A proline flanked by leucine and tyrosine sits in the site that this nanobody addresses on a Bet v I/Major latex protein domain-containing protein from Stephania.

Target: MAQLSRQHVLEVESEIKCPADAFYDLLKNKIIDTPILFPEIYKSSKVLQGDGKSLGSVMHWVYVIDAKSDQYLEVKGKLTEADDEKRSLTYTAVGGDVLKTHKSFAARVSVTPKSKGSSIVKWSIIYEKLNEDDPNPLPYCDIFAGITSKYDAHFHNNHQVIN

Starting nanobody: QLQLQESGPGLVKPSETLSLTCTVSGGSISNAADVWGWIRQPPGKGLEWIGDIIYSGITSYNPSLENRVTISVDTSKNQFSLKLSSVTAADTAVYYCARARYLSYYSSGYDVRGQGTLVTVSS

Here is the predicted structure of the unmutated complex.
Amino acid sequence: MAQLSRQHVLEVESEIKCPADAFYDLLKNKIIDTPILFPEIYKSSKVLQGDGKSLGSVMHWVYVIDAKSDQYLEVKGKLTEADDEKRSLTYTAVGGDVLKTHKSFAARVSVTPKSKGSSIVKWSIIYEKLNEDDPNPLPYCDIFAGITSKYDAHFHNNHQVIN
Amino acid sequence: QLQLQESGPGLVKPSETLSLTCTVSGGSISNAADVWGWIRQPPGKGLEWIGDIIYSGITSYNPSLENRVTISVDTSKNQFSLKLSSVTAADTAVYYCARARYLSYYSSGYDVRGQGTLVTVSS
Repeated sequence: MAQLSRQHVLEVESEIKCPADAFYDLLKNKIIDTPILFPEIYKSSKVLQGDGKSLGSVMHWVYVIDAKSDQYLEVKGKLTEADDEKRSLTYTAVGGDVLKTHKSFAARVSVTPKSKGSSIVKWSIIYEKLNEDDPNPLPYCDIFAGITSKYDAHFHNNHQVIN
Repeated sequence: QLQLQESGPGLVKPSETLSLTCTVSGGSISNAADVWGWIRQPPGKGLEWIGDIIYSGITSYNPSLENRVTISVDTSKNQFSLKLSSVTAADTAVYYCARARYLSYYSSGYDVRGQGTLVTVSS
């Protein structure tokens, strides 16, 4: 017999050709710039509390679930984990549309070296559904993989000038 | 109108693989907000969620089935499919494919469902 509503995890991994420390630093310092780097999905952002980079910072994003949608969504995400040694960040929803369908919702990213100059980026969605019959938040897996892709492209665009 | 239709063999032998296809018509499977699911109902029991897929290929599976289940999508055919390996009589059920539109401030669950297809596991 299946358990009643409980905490779930969805994960998506991407390999990128970027050193782990460099990519982690880019994410940590520039996550507020998602509307610039990923404008198809992220429409605006601002820091509500803190500096946007340190534990306890609260940020606000306006986004769409799909590039063709005209339904704007919002989330207030609090940085609740920032572990520079493990290259891990956790953004916990403290407000917004995801909390209308979830008791809890958090996104964790970790960046792990794979080889010289390449890394694995793992996004984990950690959530509890309000209703067990609700679908899992798989569309957010695509959004977070998209963040990885756009930030990787940005990293390489900034480094291609030296070639 | 979006319509879903299950197809596949209605009889599967124990230890073999159950294979079903869901054909989507009246709309496109290629929508990032849509979650495509497989659900089943064994005789005399409630509905059991099997797993979901989005058109990019990302899946989530019922933990009790995850080592036997594969869900895949073929966007060029506007279809998604279910394979359940190593079946036993316990896998006899009506199988449904379904769509949920994932909107983060409401969830209506699966709002479109096929008619269902009975798959019997019997020797």

All structures and binding outcomes here are predictions, with no measurements behind them. Numbering is sequential along each chain, not by an antibody scheme. Each candidate mutates the baseline, the best nanobody so far.

Problem: How does A32S/Y102F/Y105K change affinity? In CDR1, A32 contacts target D66; in CDR3, Y102 and Y105 hydrogen-bond to target H102 and Q71 respectively.

Solution: It raises predicted affinity and becomes the baseline. F102 trades target H102 for I65, while K105 lies near target D97. Nonpolar packing and complementary charge may help, but no mutation earns individual credit.

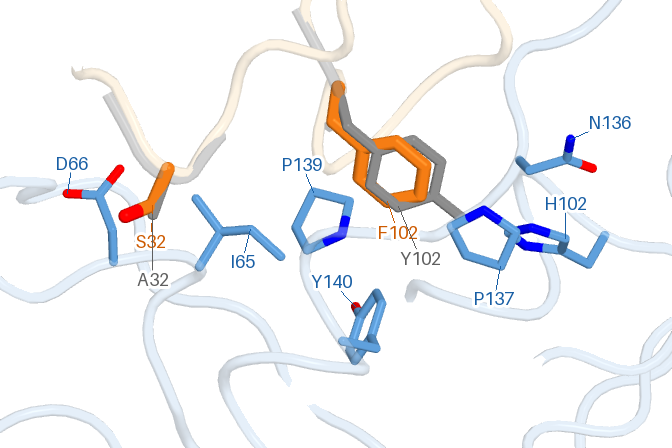
Y102F and A32S (old side chains gray, new orange) with target I65, D66 and H102 (blue). Only one of the repeated predictions is pictured each time, with dashes for its possible hydrogen bonds; a bond that most other predictions lack is treated as absent in the text.

Problem: Would F102M/K105Y/S108F be worth keeping? F102 lies against target I65, P135, P137, P139 and Y140; K105 grazes target D97, and S108 target P135.

Solution: No, predicted binding declines sharply. No reliable placement emerges, so contacts cannot explain why.

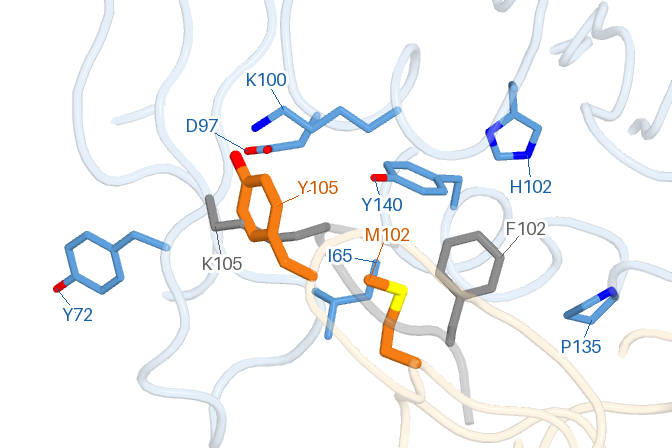
F102M and K105Y, overlaid on the earlier pose, with target I65, D97 and P135.

Problem: What does I58L/S60W/S108R do to the complex? In CDR2, I58 contacts target C141 and S60 hydrogen-bonds to target N136; S108 skims target P135.

Solution: It is predicted to weaken it greatly, leaving the arrangement uncertain. Bulky replacements for serine may crowd the interface.

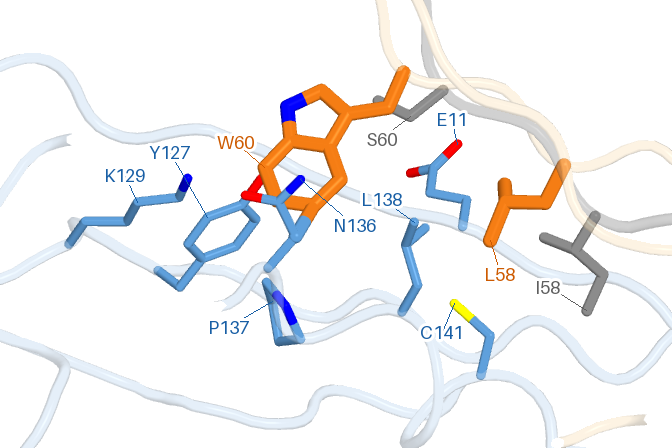
S60W and I58L with target N136, L138 and C141.

Problem: Does S56G weaken the interaction? In CDR2, S56 hydrogen-bonds to target D142.

Solution: Yes, the modelled interaction weakens severely. No dependable pose remains, but glycine lacks the hydroxyl, suggesting that this bond anchors CDR2.

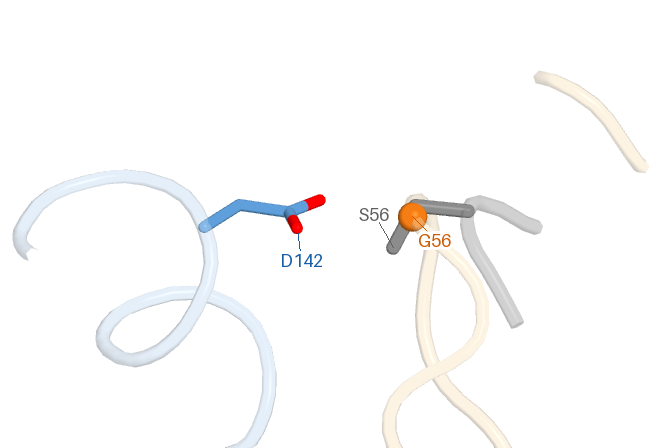
S56G, overlaid on the earlier pose, with target D142.

Problem: Would I regret ordering L103G? In CDR3, L103 brushes target T101.

Solution: No, predicted binding improves greatly, making this the baseline. G103 lightly meets target I65, Q71 and L73; binder V35 gains target L138, and F102 leaves target Y140. Glycine may let the loop settle more comfortably.

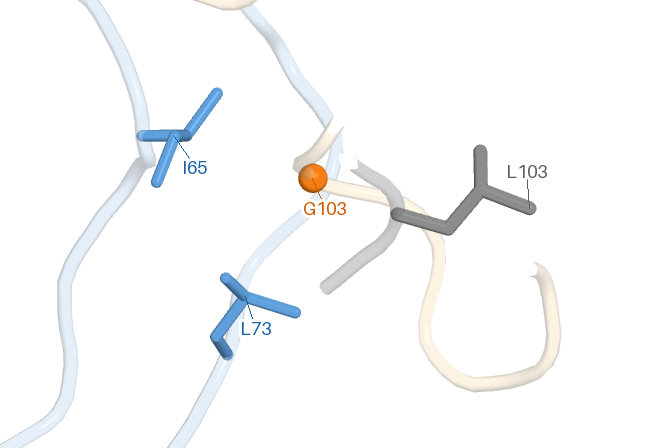
L103G, with the old binder overlaid on the new pose, beside target I65 and L73.

Problem: How does F102Y change affinity? F102 rests against target I65, P135, P137 and P139.

Solution: It lowers computed affinity steeply. Tyrosine regains target Y140 and the hydrogen bond to H102 but loses I65, while binder V35 and Y110 lose packing. Accommodating the hydroxyl apparently costs more than its bond repays.

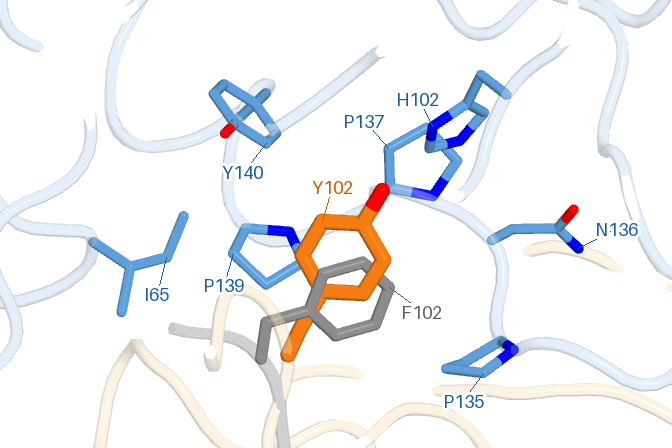
F102Y with target I65, H102 and Y140.

Problem: Would G109N be worth adopting? In CDR3, G109 grazes target D134 and P135.

Solution: Not especially; predicted binding hardly changes, and the baseline stays. Asparagine makes the same faint contacts, suggesting a peripheral position.

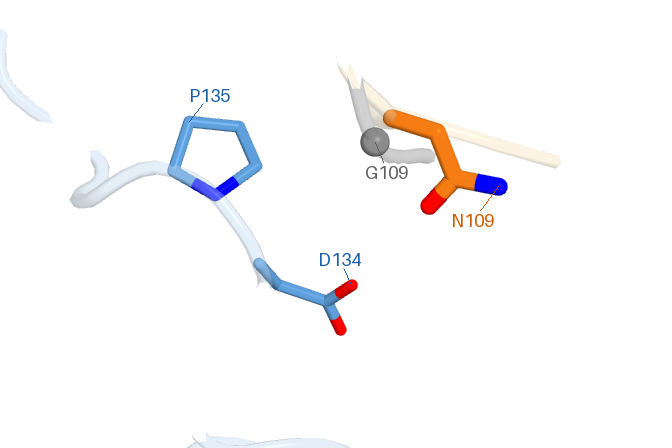
G109N with target D134 and P135.

Problem: What does F102E/S107D/G109N do to the complex? F102 covers the target's prolines, S107 brushes target T101, and G109 skims target D134.

Solution: It greatly weakens the predicted complex, with no trustworthy pose. Placing charged glutamate on a nonpolar patch is a plausible cause, though S107D may contribute.

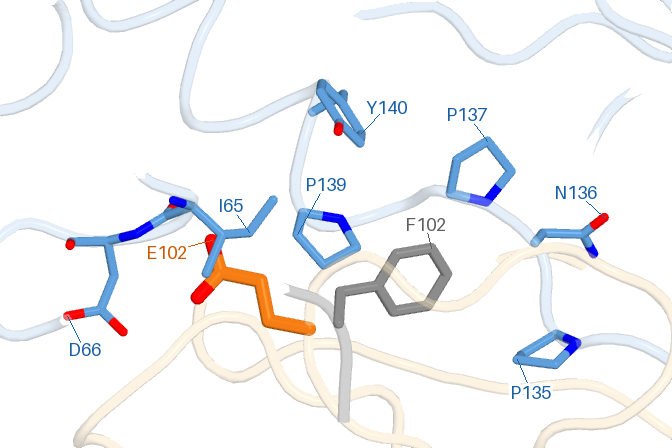
F102E, overlaid on the earlier pose, with target I65, P135, P137 and P139.

Problem: Does G103L/Y106R/S107P weaken the interaction? G103 lies near target I65, Y106 leans on target K100, and S107 grazes target T101.

Solution: No, the modelled interaction is essentially unaffected, and the baseline stays. R106 hydrogen-bonds to the backbone of target K100, while F102 loses target I65. The accompanying mutations may offset the cost of restoring leucine.

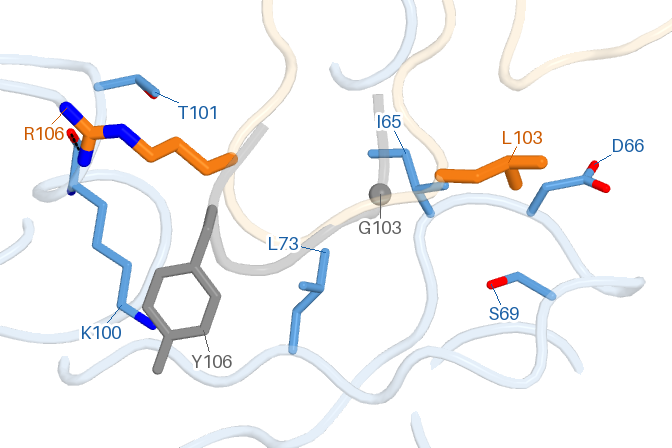
G103L and Y106R with target I65, K100 and T101.

Problem: Would I regret ordering Y106R alone? Y106 rests against target K100.

Solution: No, predicted binding improves, and this becomes the baseline. R106 only brushes target T101, but binder S32 gains backbone and side-chain hydrogen bonds to target D66, so the benefit may be indirect.

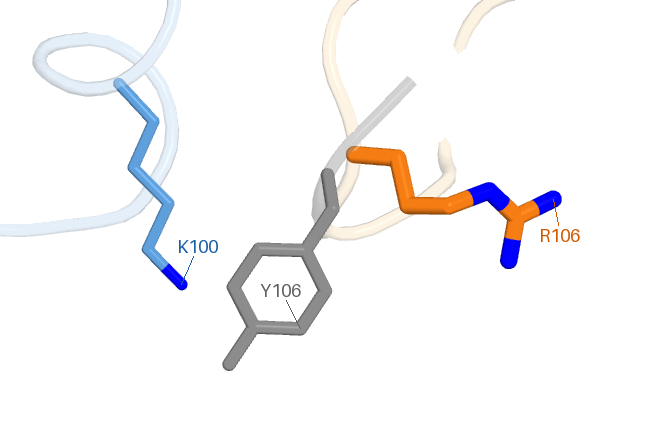
Y106R with target K100.

Problem: How does D52S/S56L/I58N change affinity? In CDR2, D52 skims target L138, S56 hydrogen-bonds to target D142, and I58 contacts target C141.

Solution: It lowers predicted affinity sharply. L56 meets target D142 without a hydrogen bond, N58 scarcely reaches target C141, and binder S32 loses its bonds to target D66. Reversing CDR2's polar and nonpolar pattern probably spoils the match.

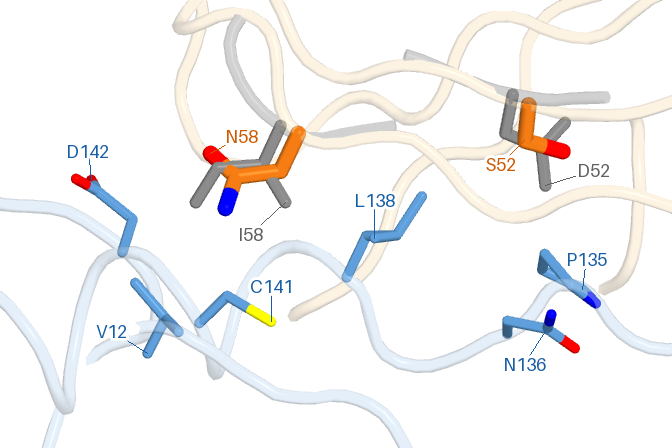
I58N and D52S with target V12, L138 and C141.

Problem: Would I54R/S108T/Y110R be worth keeping? In CDR2, I54 contacts target L138, P139 and D142; in CDR3, S108 grazes target P135 and Y110 rests against it.

Solution: No, computed binding declines steeply. R54 forms a salt bridge with target D142 and R110 bonds to the backbone of target D133, but binder S56 loses its hydrogen bond and I58 its packing. The new contacts may displace better ones.

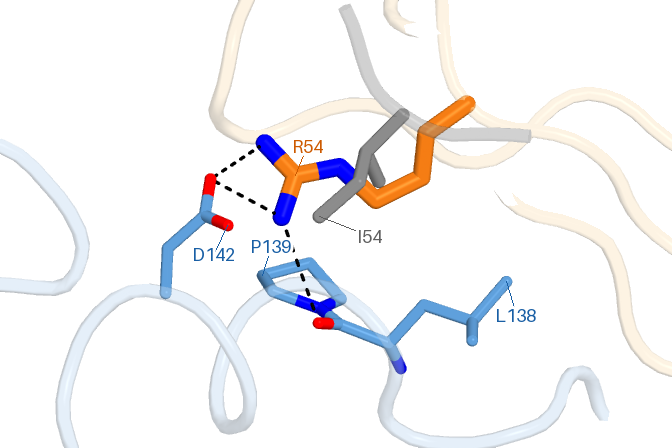
I54R with target L138, P139 and D142.

Problem: What does G103A do to the complex? G103 lightly meets target I65, Q71 and L73.

Solution: It is predicted to weaken it greatly. Alanine holds no lasting contact, F102 returns to target Y140, and binder V35 loses target L138. Even a methyl group seems to disturb this version of the loop.

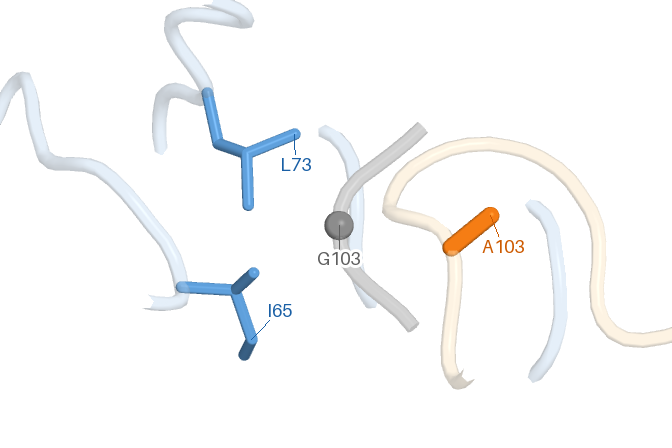
G103A with target I65 and L73.

Problem: Does I53D weaken the interaction? In CDR2, I53 just reaches target L138.

Solution: Yes, the predicted interaction weakens severely, and no credible pose emerges. So faint a contact cannot explain this; the charge may unsettle CDR2 itself.

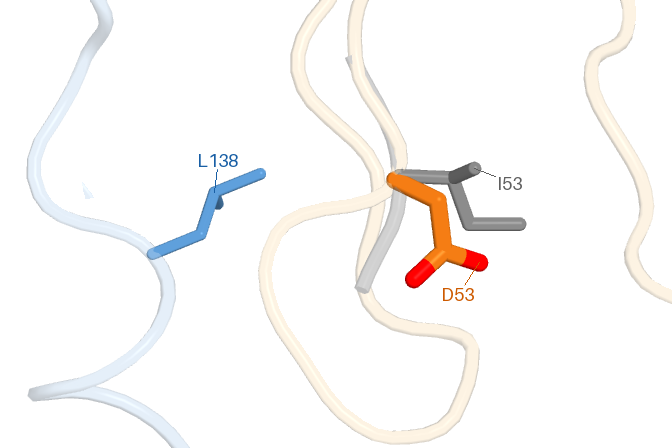
I53D, overlaid on the earlier pose, with target L138.

Problem: Would I regret ordering A33E? In CDR1, A33 brushes target I65, D66 and P139.

Solution: Probably; predicted binding gets worse. E33 presses against target I65 and D66 and hydrogen-bonds to S69, but F102 loses target I65. That loss, or repulsion from target D66, may outweigh the new bond.

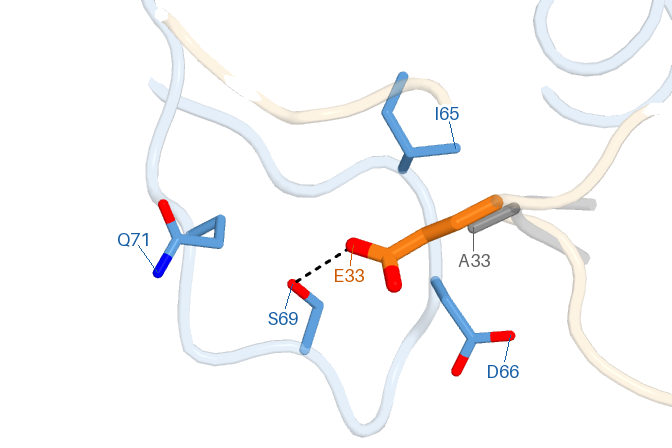
A33E with target I65, D66 and S69.

The best design carries A32S/Y102F/L103G/Y105K/Y106R and is predicted to bind far better than the start.

Final nanobody: QLQLQESGPGLVKPSETLSLTCTVSGGSISNSADVWGWIRQPPGKGLEWIGDIIYSGITSYNPSLENRVTISVDTSKNQFSLKLSSVTAADTAVYYCARARFGSKRSSGYDVRGQGTLVTVSS

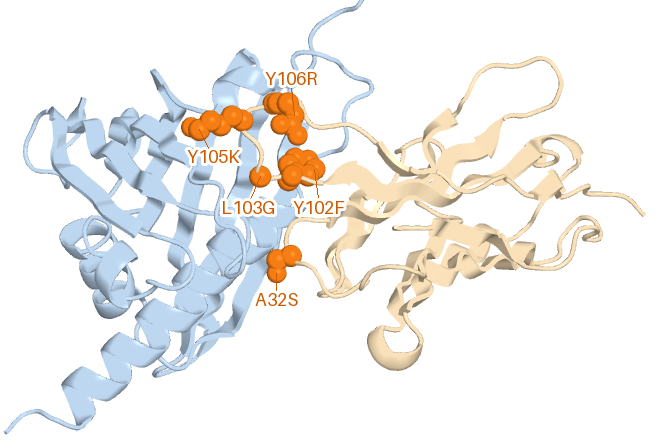
The final complex, target pale blue and binder pale orange, with side chains changed from the start as orange spheres.

The predictions favor a nonpolar center: binder F102 against target I65, P135, P137 and P139, binder V35 and I54 over target L138 and P139, binder A100 and Y110 on target P135, and binder I58 on target C141. Around it, they favor small hydrogen-bonding serines at binder 32, 56 and 60, facing target D66, D142 and N136 respectively. In CDR3, the preferred design has a flexible glycine at 103, a lysine at 105 forming a salt bridge with target D97, and arginine at 106.

They disfavor a hydroxyl at binder 102, a side chain added at 103 without other changes, acids at 33 or 53, and losing the S56 hydroxyl. A new hydrogen bond or salt bridge is not expected to help when it disrupts the central packing.